Our target was a bacterial protein of the Lin0512 family. Its binding site combined the edge of a beta sheet, part of the sheet's face and a neighboring helical stretch.

The target's sequence: MKRFVIEMGMGIDQHGQDPTVAAARAVRNAIAHNALPGIWEVARLNHPDEMIVEVQVAVPYADQVRQDEVLAVLPFGQKSLTLETGGMVVQGRAIESLDDRNDEMLIAVAAVTVWVK

We began with a 75-residue minibinder: SESLEEWVERLLRKLVANGAERLLAIEVPEEEAAEVRRTLRRFAREHGVRFAVERRRSKDGVYIAARLLTEEELQ

Predicted starting complex, target first:
């Protein structure tokens, strides 16, 4: 592997209390930073099958995450996701018209490591 | 460079070493899925661990997820 980039991200699901949504937003936040957009474009055009993407996510209720939906945030490549319990649960205010199930706000953190051969 | 087997082994060593409940999910092309599964089984045997494994087709390949079983779940 010739190139290595790590980006970090944070994602929130304030209304809906879905750990999958929080995790996906954290991953999307991470891949939008710095040089990753340029790396994605170069790899897509030249080396789509040689990209390796490793994602680590910490999120409340990690056992309830739909992992394939989080991985789908990544445009292409050989992909891995490690999920662990973490992040934060913050008490908010439940608003039923916004699909709140309870008064929790879920905060996820993600690290995305990209290798291009 | 790192082979598919070496990559999977590195991820599994990380999964085991961290000591908390963790989920590893891997998505690879269909032709690589058998090697991922063989590596999982060999790793489990060689390290004396067991995984709960989920496998299904995805639109772009095969999704494989593994969770390390705890000592309580093995007893």
């Amino acid at each position: 592997m010739k190139r290595f980039v790590i980006e970090m991200g944070m994602g929130i699901d304030q209304h809906g209390q879905d750990p999958t949504v929080a995790a996906a937003r954290a991953v999307r936040n991470a891949i939008a930073h710095n040089a990753l957009p340029g790396i994605w474009e170069v790899a897509r055009l030249n080396h789509p099958d040689e990209m390796i993407v490793e994602v680590q996510v910490a999120v409340p209720y990690a056992d309830q995450v739909r992992q394939d939906e989080v991985l789908a945030v990544l445009p292409f490549g050989q992909k891995s996701l490690t999920l662990e319990t973490g992040g934060m649960v913050v008490q908010g205010r439940a608003i039923e018209s916004l699909d709140d199930r309870n008064d929790e706000m879920l905060i996820a953190v993600a690290a995305v490591t990209v290798w291009v051969k | 460079s790192e082979s598919l087997e070496e990559w999977v082994e590195r991820l599994l060593r990380k999964l085991v070493a961290n000591g908390a409940e963790r989920l590893l999910a891997i998505e690879v092309p269909e032709e690589e899925a058998a090697e991922v599964r063989r590596t999982l089984r060999r790793f489990a045997r060689e390290h004396g661990v067991r995984f709960a494994v989920e496998r299904r087709r995805s639109k772009d390949g095969v999704y494989i997820a593994a969770r390390l079983l705890t000592e309580e779940e093995l007893q």

Every structure and every rise or fall in binding here came from computation, and none was checked by experiment.

The binder's first strand paired with the target's sheet, with binder L23, A25 and E27 making backbone hydrogen bonds to target L83, L81 and K79, respectively. Binder W7 and R10 met target E54 on the sheet, while binder R56 and Y63 reached the helix around target D68. Each round made substitutions in the best design so far, which I'll call the template.

## Round 1: L11H

With L11H, computed binding went down. This leucine, in the binder's first helix, had only grazed target E54 and S80, and the variant could not be placed reliably on the target. A polar ring may have disturbed the binder's own packing.

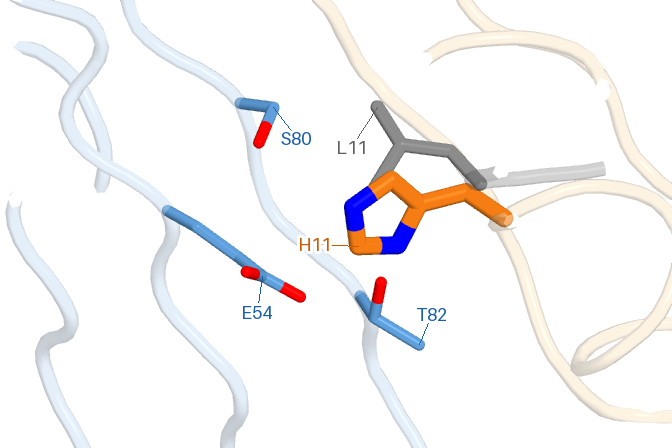
L11H near target E54, S80 and T82, with the old side chain gray, the new one orange and target residues blue. Here and below, any dashes link polar atoms that lie close in one sampled model; the text counts only contacts that most of the models share.

## Round 2: I26G

I26G was strongly disfavored by the calculation. The isoleucine sat in the pairing strand, just brushing target K79 and S80, and with glycine no dependable complex emerged. Branched side chains stabilize strands, so flexible glycine plausibly loosened this one.

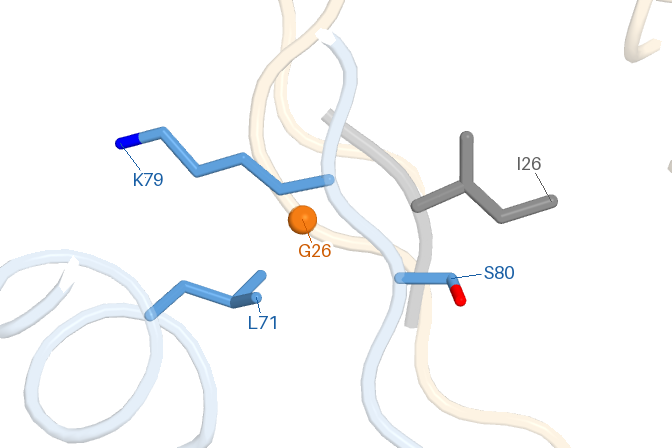
I26G, overlaid on the template's pose, with target L71, K79 and S80.

## Round 3: R22Y

Predicted affinity decreased sharply with R22Y. From the loop before the pairing strand, arginine had rested against target E84 and formed a salt bridge with it. Tyrosine cannot supply that positive charge, which may be why the variant found no convincing position.

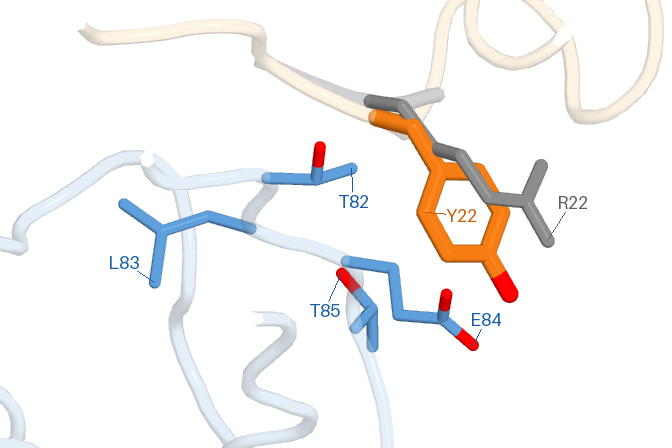
R22Y, overlaid on the template's pose, with target T82, L83, E84 and T85.

## Round 4: I26N

I26N made the design less likely to bind, by the model. Light contact with target K79 and S80 gave way to an uncertain placement. The drop was smaller than with glycine, but polar asparagine probably replaced a hydrophobic strand residue poorly too.

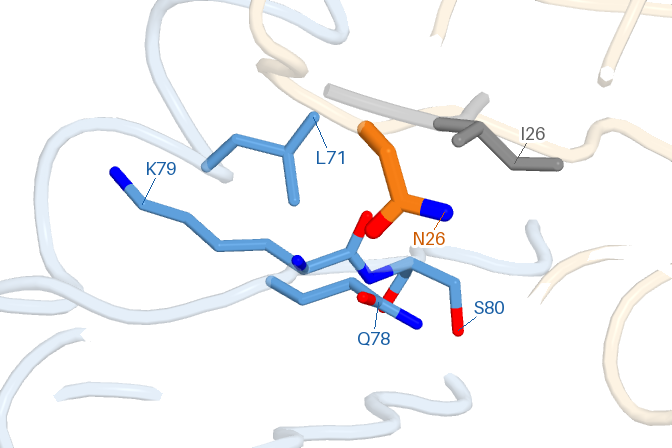
I26N, superimposed on the template's pose, beside target L71, Q78, K79 and S80.

## Round 5: R10A and R22A

Together, R10A and R22A were predicted to diminish binding greatly. Binder R10, in the first helix, had formed a salt bridge with target E54, as binder R22 had with target E84. Alanine can make neither, and no trustworthy complex formed. We couldn't tell how much each loss mattered.

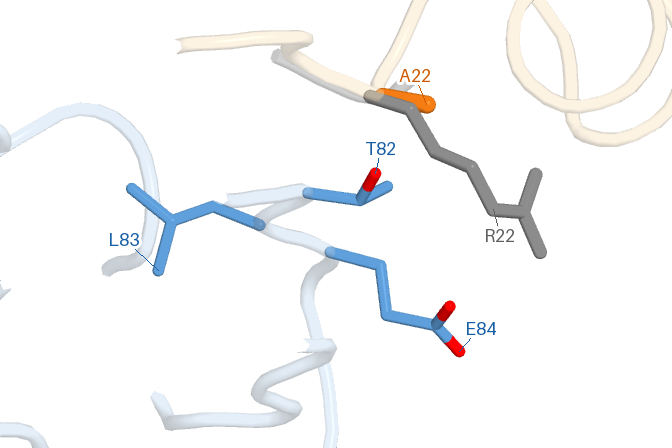
R22A, overlaid on the template's pose, with target T82, L83 and E84.

## Round 6: E27K

E27K left computed binding about level. The strand kept its backbone hydrogen bond to target K79, and the new lysine lay against that residue, bringing like charges together. Added contact may have offset the repulsion. The starting design remained our template.

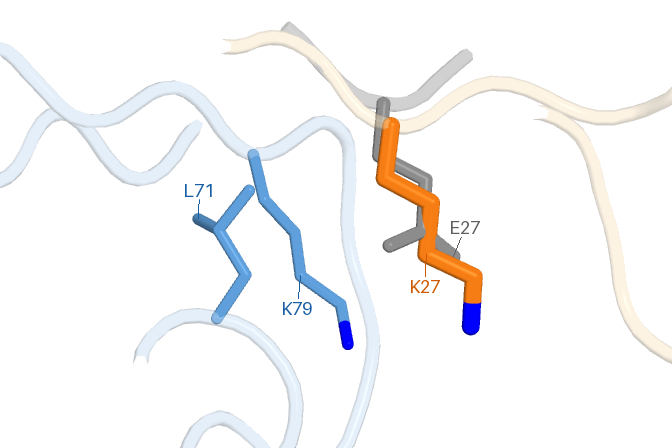
E27K beside target L71 and K79.

## Round 7: E2W and L24I

Predicted affinity hardly moved with E2W and L24I, and neither was kept. Near the binder's N terminus, glutamate had touched target M1 and sat close to the like charge of target E54. Tryptophan removed that pairing and reached target I52 and W115 as well. On the strand, isoleucine made firmer contact with target T82, but binder R56 stopped leaning against target D68. So new contacts brought no net gain.

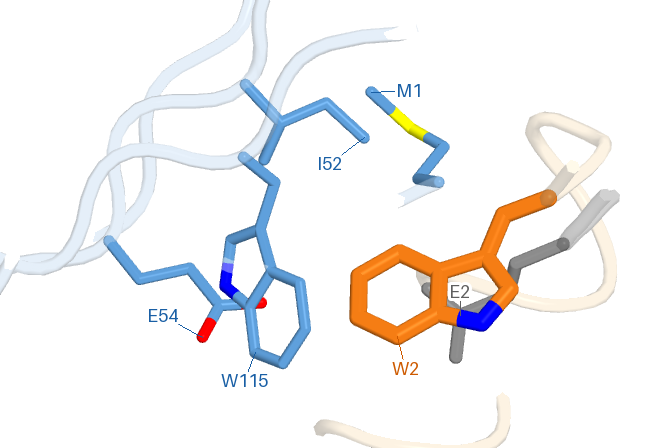
E2W among target M1, I52, E54 and W115.

## Round 8: E2G and I26E

The calculation heavily disfavored E2G with I26E, and the binder's position became uncertain. Glycine removed the side chain that had met target M1, while glutamate put a charge into the pairing strand. The earlier results at binder position 26 made glutamate a suspect, though this pair didn't isolate it.

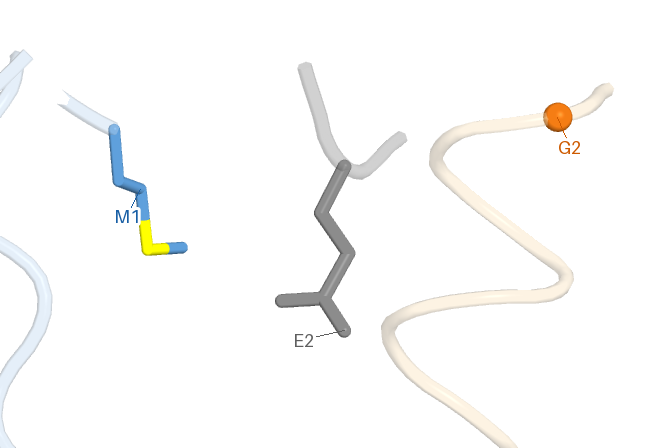
E2G, superimposed on the template's pose, near target M1.

## Round 9: R22V

With R22V, computed binding went far down. Short, uncharged valine could not recreate the salt bridge to target E84, and the model settled on no clear arrangement. Like tyrosine, it suggested that this loop relied on arginine's charge and reach.

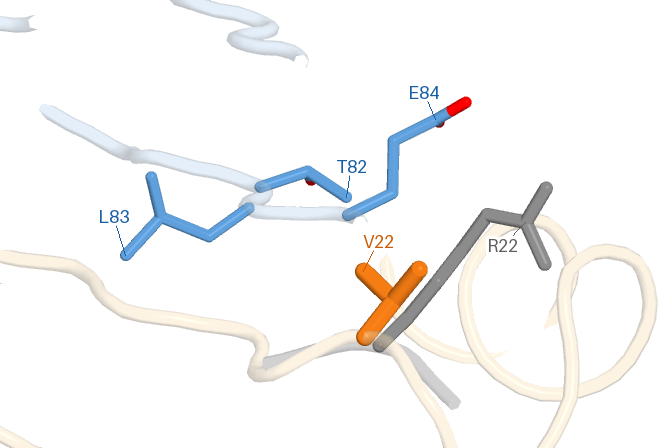
R22V, overlaid on the template's pose, with target T82, L83 and E84.

## Round 10: E2M and L11M

E2M and L11M were jointly predicted to diminish binding, leaving the template unchanged. The glutamate had touched target M1, and the leucine had skimmed target E54 and S80. With no reliable complex for the methionines, the contacts didn't explain the loss.

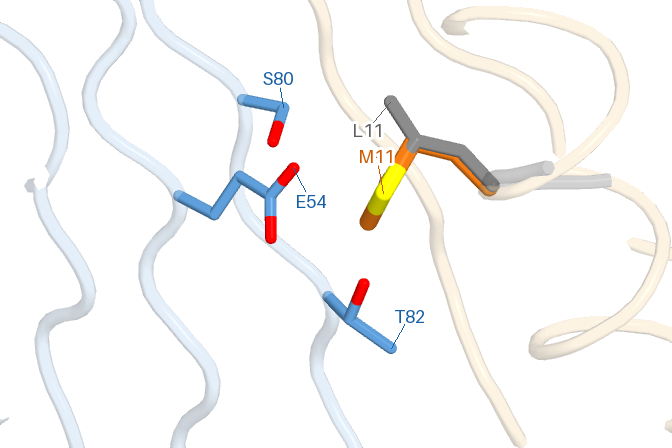
L11M near target E54, S80 and T82.

## Round 11: L23I and E32K

Predicted affinity increased with L23I and E32K, and both entered the template. Isoleucine kept the backbone hydrogen bond to target L83, while its side-chain contact shifted from that residue to target Q67. In the binder's second helix, lysine hydrogen-bonded to target Q78, which glutamate had scarcely reached. The strand-friendly branching, the new bond or both could have helped.

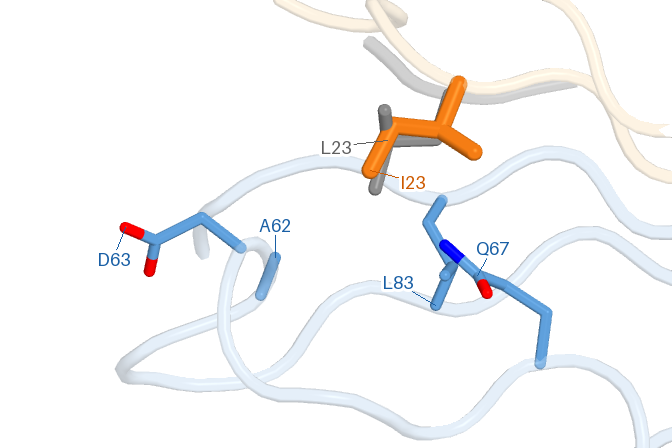
L23I among target A62, D63, Q67 and L83.

## Round 12: E27Q

E27Q left the design about as likely to bind, by the model, and wasn't adopted here. In the current template, the glutamate had a salt bridge with target K79. Glutamine gave that up but held the backbone hydrogen bond, and binder R22 gained contact with target T82. Charge at this position seemed dispensable.

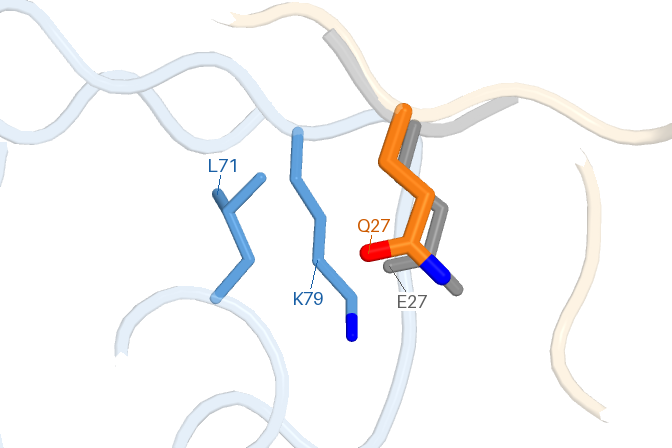
E27Q beside target L71 and K79.

## Round 13: Y63I

Y63I was favored by the calculation and joined the template. From the binder's third strand, tyrosine had hydrogen-bonded to target Q67 and lain across target Q67, D68 and L71. Isoleucine retained only the contacts with D68 and L71.

Elsewhere, binder R22 gained contact with target T82, and binder E2 no longer sat close to the like-charged target E54. Binder I23 lost its contact with target Q67, and binder K32 its bond to target Q78. A compact hydrophobic side chain perhaps let the whole binder settle better, despite the lost hydrogen bonds.

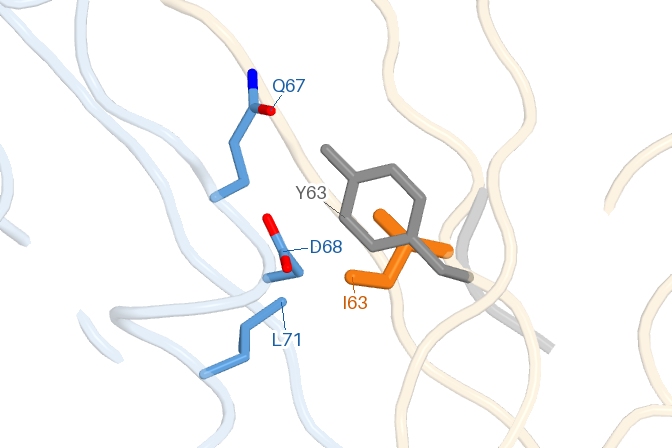
Y63I facing target Q67, D68 and L71.

## Round 14: L24M

Computed binding went down with L24M, so leucine stayed. It had lightly touched target S80, L81 and T82, and methionine still brushed L81 and T82. That small difference explained little, though a more flexible side chain may have supported the pairing strand less well.

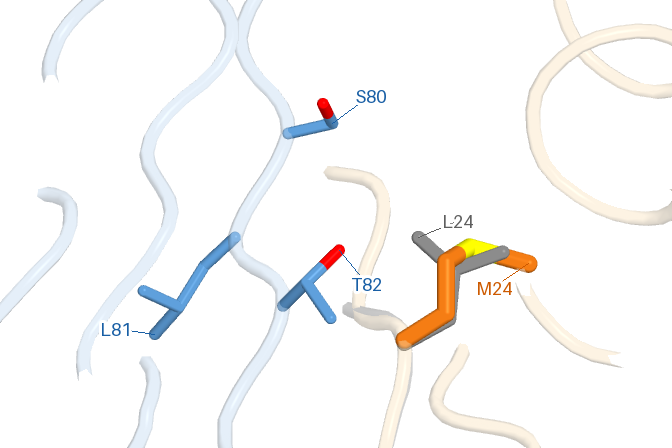
L24M alongside target S80, L81 and T82.

## Round 15: W7Y and K59I

W7Y with K59I made little difference to predicted affinity, and the template stood. In the first helix, tryptophan had covered target I52, Q78, K79 and S80 and hydrogen-bonded to target E54. Tyrosine kept just the I52 and Q78 contacts. Binder position 59, in a loop, had no lasting target contact either way. The contacts didn't reveal why the smaller footprint was tolerated.

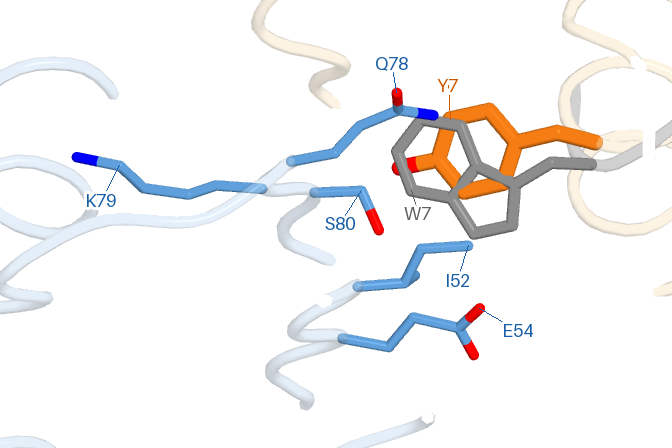
W7Y with target I52, E54, Q78, K79 and S80.

## Round 16: E27Q and S58V

E27Q and S58V together were predicted to boost binding, and both were kept. Glutamine traded the salt bridge with target K79 for close contact with it, preserving the backbone bond. On the binder's second strand, valine just reached target D68, where serine had made no consistent contact. Binder R22 lost its contact with target T82.

Valine suits strands, and E27Q alone had been neutral. But that was on an earlier template, so we couldn't give valine sole credit.

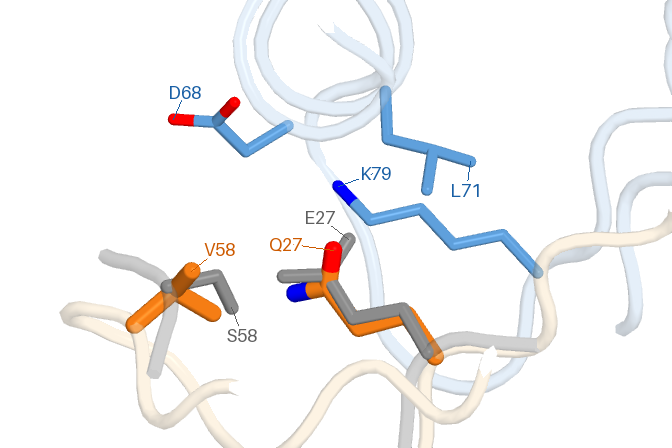
E27Q and S58V with target D68, L71 and K79.

## What the target asked of a binder

Round 16 gave the best design overall, carrying L23I, E27Q, E32K, S58V and Y63I. By the model, it was far more likely to bind than the start, and its interface was predicted with confidence.

Its sequence: SESLEEWVERLLRKLVANGAERILAIQVPEEKAAEVRRTLRRFAREHGVRFAVERRRVKDGVIIAARLLTEEELQ

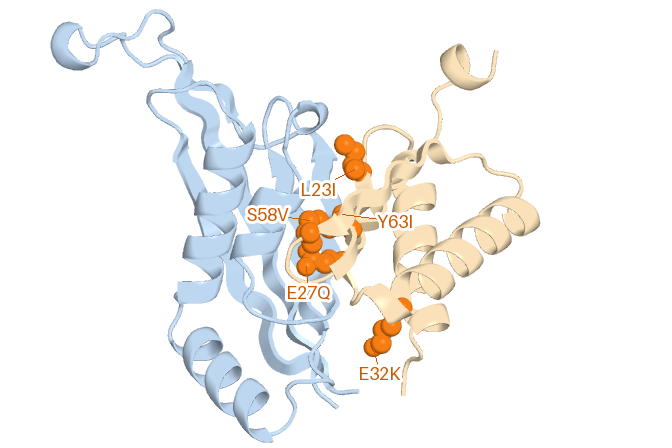
The whole final complex, with the target pale blue, the binder pale orange and side chains that differ from the start as orange spheres.

So what did the predictions favor? First, a binder strand whose backbone at positions 23, 25 and 27 paired with target L83, L81 and K79. The best version had isoleucine at 23, alanine at 25 against target Q67, and neutral glutamine at 27. Second, binder arginines at 10, 22 and 56 met target E54, E84 and D68, with the clearest evidence for position 22. Third, an aromatic ring at binder position 7 covered target I52 and Q78, while a compact hydrophobic residue at 63 met target D68 and L71, with binder V58 nearby.

The predictions argued against removing the binder's arginine at 22, putting glycine or polar residues at 26, or trading its leucines for histidine at 11 or methionine at 24. Those hydrophobic positions hardly met the target, yet they probably held the binding surface in shape.